Side-chain changes in a nanobody against a bacterial monooxygenase

The starting design was a nanobody (VHH) that had no reliably predicted position on its target, an antibiotic biosynthesis monooxygenase from Pseudomonadota.

Starting nanobody: QVQLQESGGGLVQAGGSLRLSCAASGGKFSRYDMGWFRQAPGKEREFVAASDAFGVTTYYADSVRGRFTISRDNAKNTVYLEMNSLKPEDTAVYYCAADQPLGLGIEDGKNIDFWGQGTQVTVSS

Target: MSAALKRPRRPRHPETDPEGGTMLGIIATLTIKPGTNAAFEETMGKLAAAVRAGEPGNKLYALHKTDDANVYVMLERYDDQAALDAHRASPHFKDLGRKLGDYLAARPQVQVMQEV

In silico complex, binder last:
């Protein structure tokens, strides 16, 4: 991340400088069915590995436990909207996301945020 | 693999009603957001209605809100679209769609996992 993290422009145009644009942050809260923790974490681990290997526009993809054993938080960062769109369209996200549906108890709560 | 089969299309007079059904097989129906899209000749496919996988929230395009009702029956692996007060502009092929529920919402129409083959609805004036 460059020291000039501000963003110049509302970015409907191609960015020629790969650094310093408006990065996106994501908080995803994932509530799982009781007792599915190990399978959920294993599947999320595979997803995180695939994101690190295949998504150069992702800069953070980390699952966190919370004080509630059935609630996890995923923290994510992307270079821009195109990087987030690529994540959501990727075969690894679609394939492993279907498996995660077996463990979820509720629709994930997702906040998308812009870095200042 | 999920397979989706639409039925219930046909010819109807303006002001009339139809009920579409979409039966799903080959997967865990209760794990998918289910939706209806439509495509008129020469136009892009557009969102009509969706029911989330968790059974809590339904969504409608502005053009059909108040006239169409989506519902689902997980025991029968079927999603329905009840269409009332039909207008000639509702004429289209209607497609059933299923997508995984990772918080993106099927209504965007992007990266849909599975599509049905479509059923024709024709509304005559």
């Amino acid at each position: 991340m460059s020291a000039a993290l501000k963003r110049p422009r509302r970015p409907r145009h191609p960015e020629t400088d790969p650094e310093g644009g408006t990065m996106l942050g994501i908080i995803a809260t994932l509530t799982i069915k009781p007792g599915t923790n190990a399978a959920f974490e294993e599947t999320m681990g595979k997803l995180a590995a695939a994101v690190r290997a295949g998504e150069p526009g992702n800069k953070l993809y980390a699952l966190h436990k919370t004080d509630d054993a059935n609630v996890y938080v995923m923290l994510e960062r992307y270079d821009d909207q195109a990087a987030l769109d690529a994540h959501r369209a990727s075969p690894h996200f679609k394939d492993l996301g279907r498996k995660l549906g077996d463990y979820l108890a509720a629709r994930p709560q997702v906040q998308v945020m812009q870095e200042v | 693999q999920v397979q989706l089969q639409e039925s219930g299309g046909g010819l109807v007079q303006a002001g009339g009603s139809l009920r579409l059904s979409c039966a799903a097989s080959g997967g865990k129906f209760s794990r998918y957001d289910m939706g209806w899209f439509r495509q008129a000749p020469g136009k892009e496919r557009e969102f009509v209605a969706a029911s989330d996988a968790f059974g809590v929230t339904t969504y409608y395009a502005d053009s059909v809100r108040g006239r169409f009702t989506i519902s689902r029956d997980n025991a029968k692996n079927t999603v329905y679209l009840e269409m009332n007060s039909l207008k000639p502009e509702d004429t289209a092929v209607y497609y059933c769609a299923a997508d995984q529920p990772l918080g993106l919402g099927i209504e965007d129409g992007k990266n849909i996992d599975f599509w049905g083959q479509g059923t024709q609805v024709t509304v005559s004036s």

All structures, and the effect of every change, were inferred by computation rather than measured. Residues are numbered sequentially along each chain, not by an antibody scheme. Each round made one change to the baseline, the best design up to that point.

1. Changing tyrosine 32 to phenylalanine in CDR1 left predicted binding about the same. The ring lost its hydroxyl, but neither version of the nanobody could be placed with confidence, so there were no contacts to compare. The starting design remained the baseline.

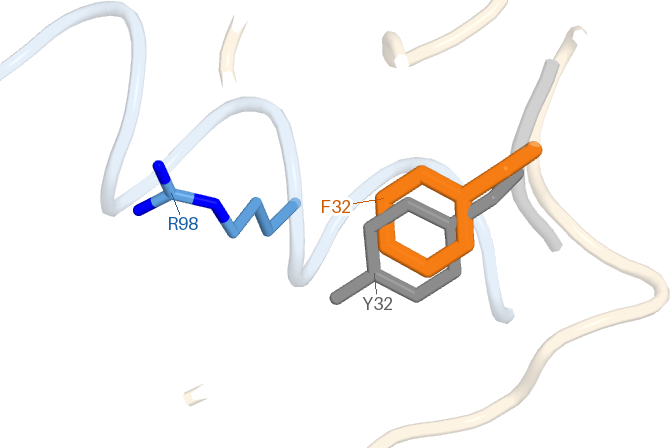
Tyrosine 32 to phenylalanine, with the old side chain in gray, the new one in orange and target Arg98 in blue. In every panel, a dashed line is a polar contact in that particular model; the text counts only contacts that most of the models share.

2. Phenylalanine 54 to glutamate, in CDR2, gave a poorer predicted binder and was dropped. A charged group replaced a hydrophobic ring, but the placement was uncertain before and after, leaving the cause open.

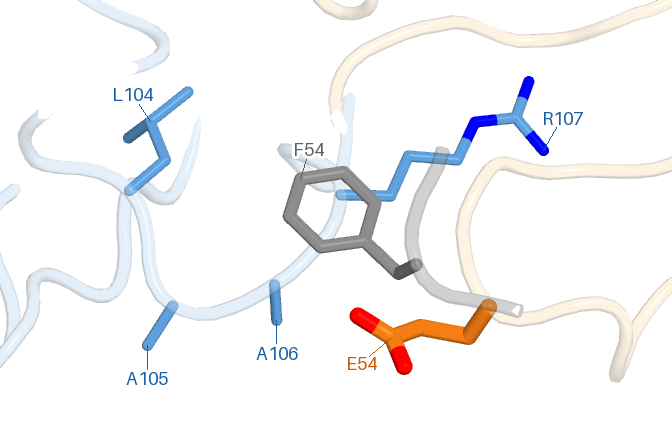
Phenylalanine 54 to glutamate, with target Leu104, Ala105, Ala106 and Arg107.

3. With glycine 105 changed to alanine in CDR3, the design was neither a better nor a poorer predicted binder. The alanine only grazed target Arg107, and the glycine was retained.

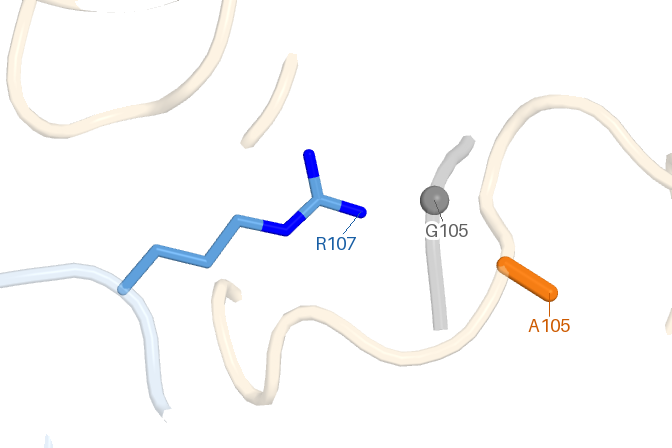
Glycine 105 to alanine, with target Arg107.

4. Leucine 104 to tyrosine, in CDR3, made a better predicted binder, which became the baseline. The nanobody now had a defined position, with the tyrosine against target Arg88, Phe93 and Val110. A broad ring with a polar tip plausibly suited this mixture of charged and hydrophobic neighbours.

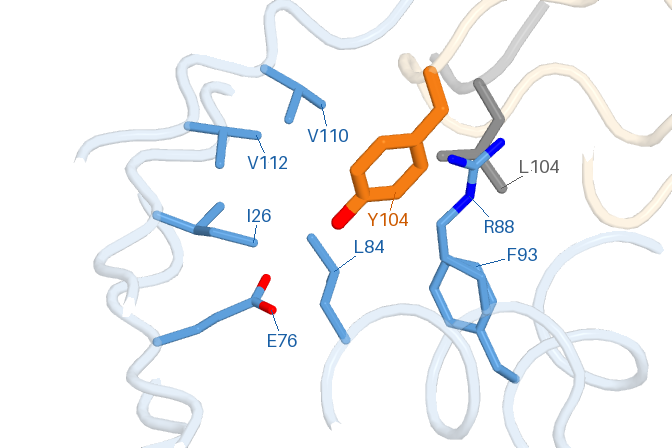
Leucine 104 to tyrosine, with target residues including Arg88, Phe93 and Val110.

5. A better predicted binder came from changing aspartate 108 to glutamate in CDR3, and the change was kept. The aspartate had formed a salt bridge with target Arg88, whereas the longer glutamate found no lasting partner. Binder Lys28, however, gained a salt bridge to target Asp102, so the benefit may have been indirect.

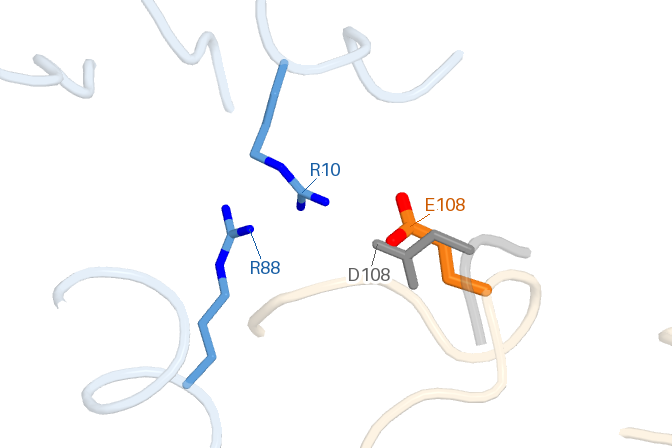
Aspartate 108 to glutamate, with target Arg10 and Arg88.

6. Phenylalanine 54 to tyrosine yielded a comparable predicted binder, and the baseline stood. Both rings lay against the target loop from Leu104 to Arg107, where the added hydroxyl apparently contributed little.

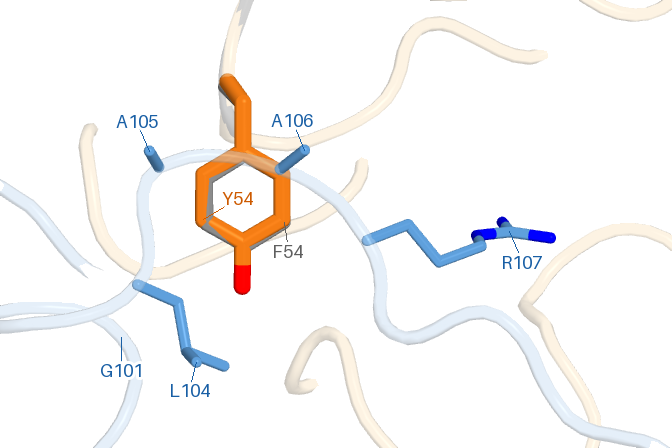
Phenylalanine 54 to tyrosine, with target Gly101 and Leu104 through Arg107.

7. Changing arginine 31 to tyrosine in CDR1 produced a poorer predicted binder. The arginine had rested against target Arg98 and Lys99 and formed a salt bridge with target Asp102. Tyrosine touched only Asp102, and its neutral hydrogen bond there probably could not make up for the lost charge pair and packing. The arginine stayed.

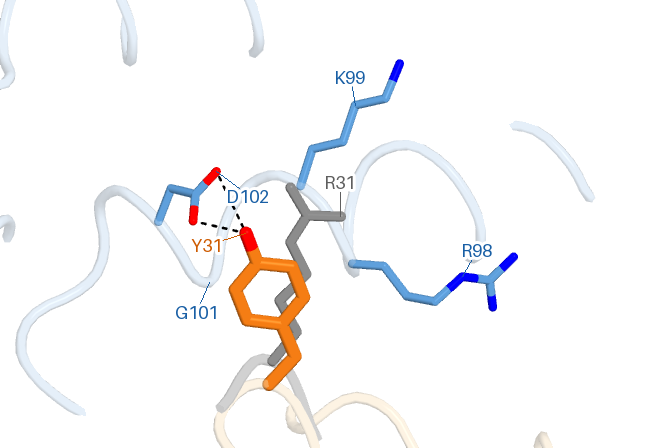
Arginine 31 to tyrosine, with target Arg98, Lys99 and Asp102.

8. Glutamine 100 to tyrosine, in CDR3, was set aside as a poorer predicted binder. Glutamine had touched target Lys94 and Arg98, but tyrosine kept only Arg98. Binder Asp99 and Asn111 also lost their bonds to target Lys94, and binder Tyr32 parted from Arg98, suggesting that the bulky ring disturbed its neighbours.

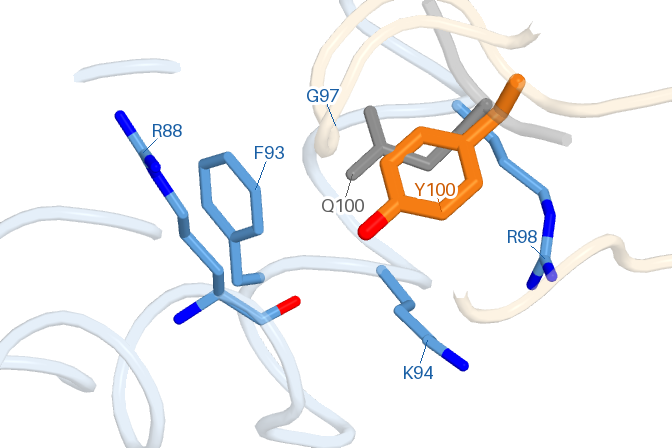
Glutamine 100 to tyrosine, with target residues including Phe93, Lys94 and Arg98.

9. Leucine 102 to isoleucine, in CDR3, gave a far better predicted binder and a new baseline. Both side chains nestled against target Phe93, Gly97 and Pro108, while only leucine reached target Leu100. Isoleucine branches closer to the backbone and may have fitted better or steadied the loop, but the contacts alone did not explain so large a gain.

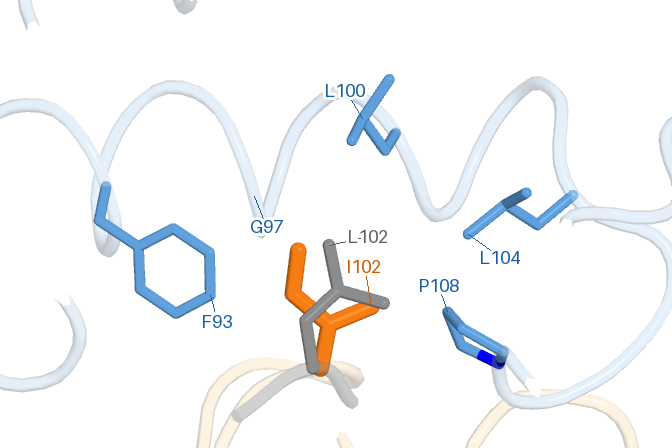
Leucine 102 to isoleucine, with target Phe93, Gly97, Leu100 and Pro108.

10. After proline 101 was changed to phenylalanine in CDR3, the design was a far poorer predicted binder. Proline had leaned on target Arg98, and the variant could no longer be placed reliably. Lost backbone rigidity or added bulk could have been responsible. The proline was kept.

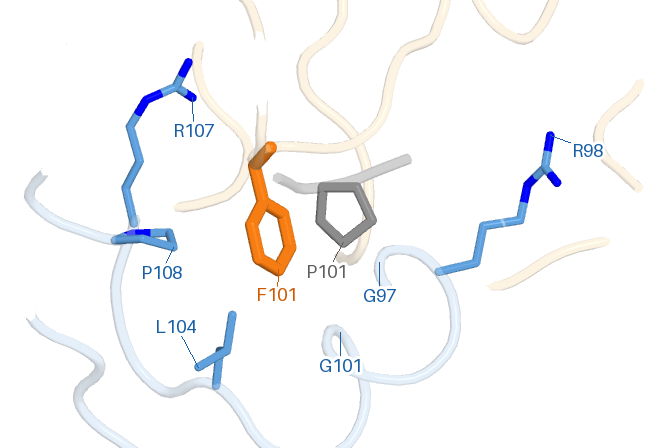
Proline 101 to phenylalanine, with target residues including Gly97, Arg98 and Arg107.

11. Glutamate 107 to isoleucine, in CDR3, made a much poorer predicted binder and was discarded. A salt bridge to target Arg107 gave way to a glancing touch, and binder Tyr59 lost its hold on the same arginine. The hydrogen bond from binder Tyr104 to target Asp85 also disappeared. New contacts from binder Pro101, Asn111 and Asp113 apparently did not compensate.

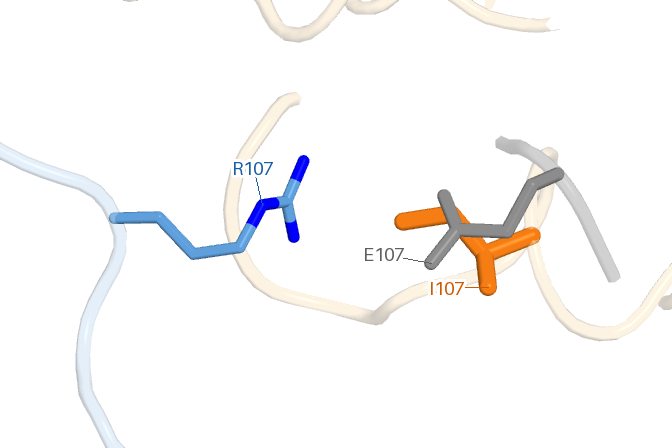
Glutamate 107 to isoleucine, with target Arg107.

12. Changing tyrosine 104 to phenylalanine resulted in a far poorer predicted binder, so the tyrosine stayed. In this baseline it lay against target Asp85 and Arg88 and hydrogen-bonded to Asp85. Phenylalanine kept that packing and also touched target Ala89, but could not form the bond, which pointed to the hydroxyl as the important feature.

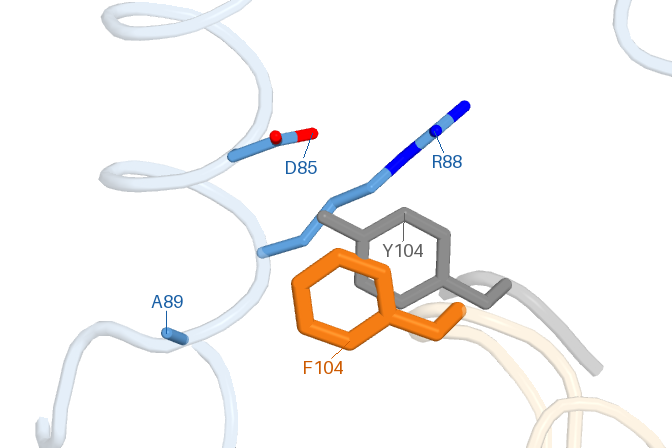
Tyrosine 104 to phenylalanine, with target Asp85, Arg88 and Ala89.

13. Tyrosine 59 to asparagine, in CDR2, gave a far poorer predicted binder and was not carried forward. Tyrosine had both packed against and hydrogen-bonded to target Arg107, whereas the shorter asparagine made no consistent contact. Binder Glu107 lost its salt bridge to that arginine, and binder Arg31 left target Arg98. Contacts gained by binder Pro101 and Asn111 seemed insufficient in exchange.

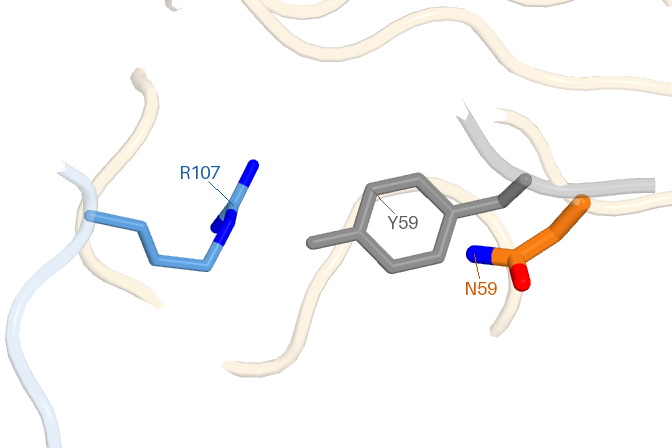
Tyrosine 59 to asparagine, with target Arg107.

14. Tyrosine 59 to aspartate likewise made a far poorer predicted binder, leaving the baseline unchanged. Despite its opposite charge, aspartate did not engage target Arg107, and the salt bridge from binder Glu107 was lost again, although binder Pro101 gained a backbone hydrogen bond to the arginine. The position appeared to need the reach and ring of tyrosine.

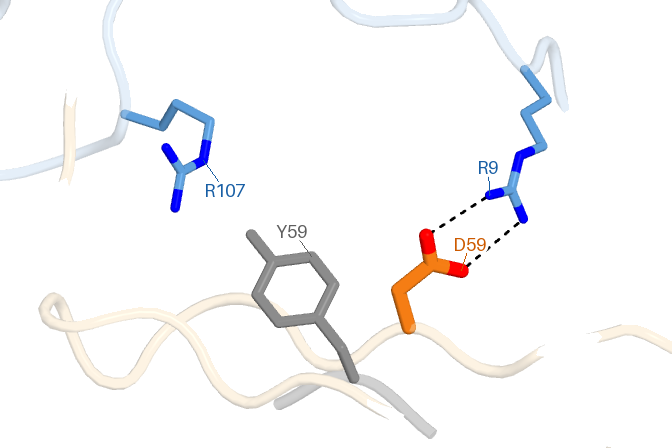
Tyrosine 59 to aspartate, with target Arg9 and Arg107.

15. With aspartate 113 changed to arginine in CDR3, the nanobody became a much poorer predicted binder, and the change was rejected. Aspartate had formed salt bridges with target Lys94 and Arg98, while the variant had no dependable placement. Reversing the charge probably turned attraction into repulsion.

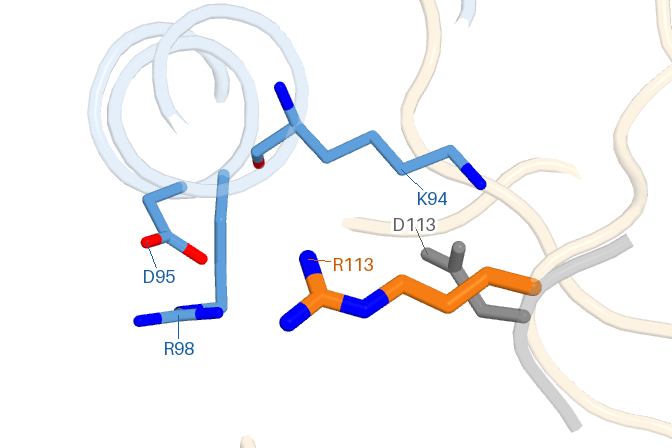
Aspartate 113 to arginine, with target Lys94, Asp95 and Arg98.

16. Phenylalanine 54 to tryptophan led to a poorer predicted binder and was not adopted. Tryptophan covered the same target loop, Leu104 to Arg107, and added a hydrogen bond to the backbone of target Leu104. The contacts did not account for the decline, though the larger ring may have fitted less comfortably.

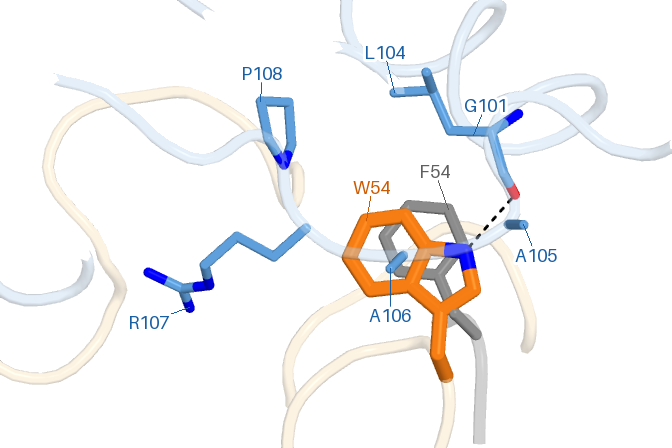
Phenylalanine 54 to tryptophan, with target Gly101 and Leu104 through Pro108.

The best design was the baseline set in round 9, a far better predicted binder than the start, with a confidently modelled interface. It combined leucine 104 to tyrosine, aspartate 108 to glutamate and leucine 102 to isoleucine.

Final nanobody: QVQLQESGGGLVQAGGSLRLSCAASGGKFSRYDMGWFRQAPGKEREFVAASDAFGVTTYYADSVRGRFTISRDNAKNTVYLEMNSLKPEDTAVYYCAADQPIGYGIEEGKNIDFWGQGTQVTVSS

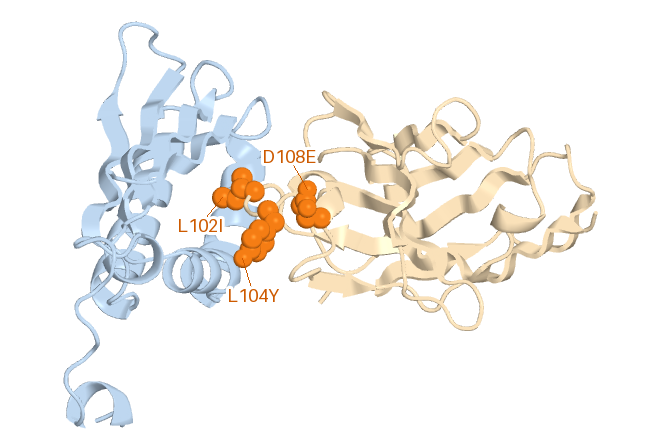
The final complex, with the target in pale blue, the binder in pale orange and the side chains that differ from the start as orange spheres.

The predictions favored a binder whose CDR3 fitted closely along the target's helical surface. This meant isoleucine at 102 against target Phe93, Gly97 and Pro108, and tyrosine at 104 with its hydroxyl bonded to target Asp85. Glutamate was preferred to aspartate at binder position 108, despite having no steady contact of its own.

They also favored complementary charges. Binder Asp99 paired with target Lys94, and binder Asp113 with target Lys94 and Arg98, while binder Lys28 and Arg31 met target Asp102. Target Arg107 was held by binder Asp33, Tyr59 and Glu107. The last two appeared to support each other, since replacing either cost the other its bond. Along the neighbouring target loop, binder position 54 did best with phenylalanine or tyrosine.

The changes to avoid, by these predictions, were removing or reversing the binder's paired charges at 31, 107 and 113, shortening Tyr59, stripping the hydroxyl from Tyr104, putting aromatic rings in place of Gln100 or Pro101, and using glutamate or tryptophan at 54.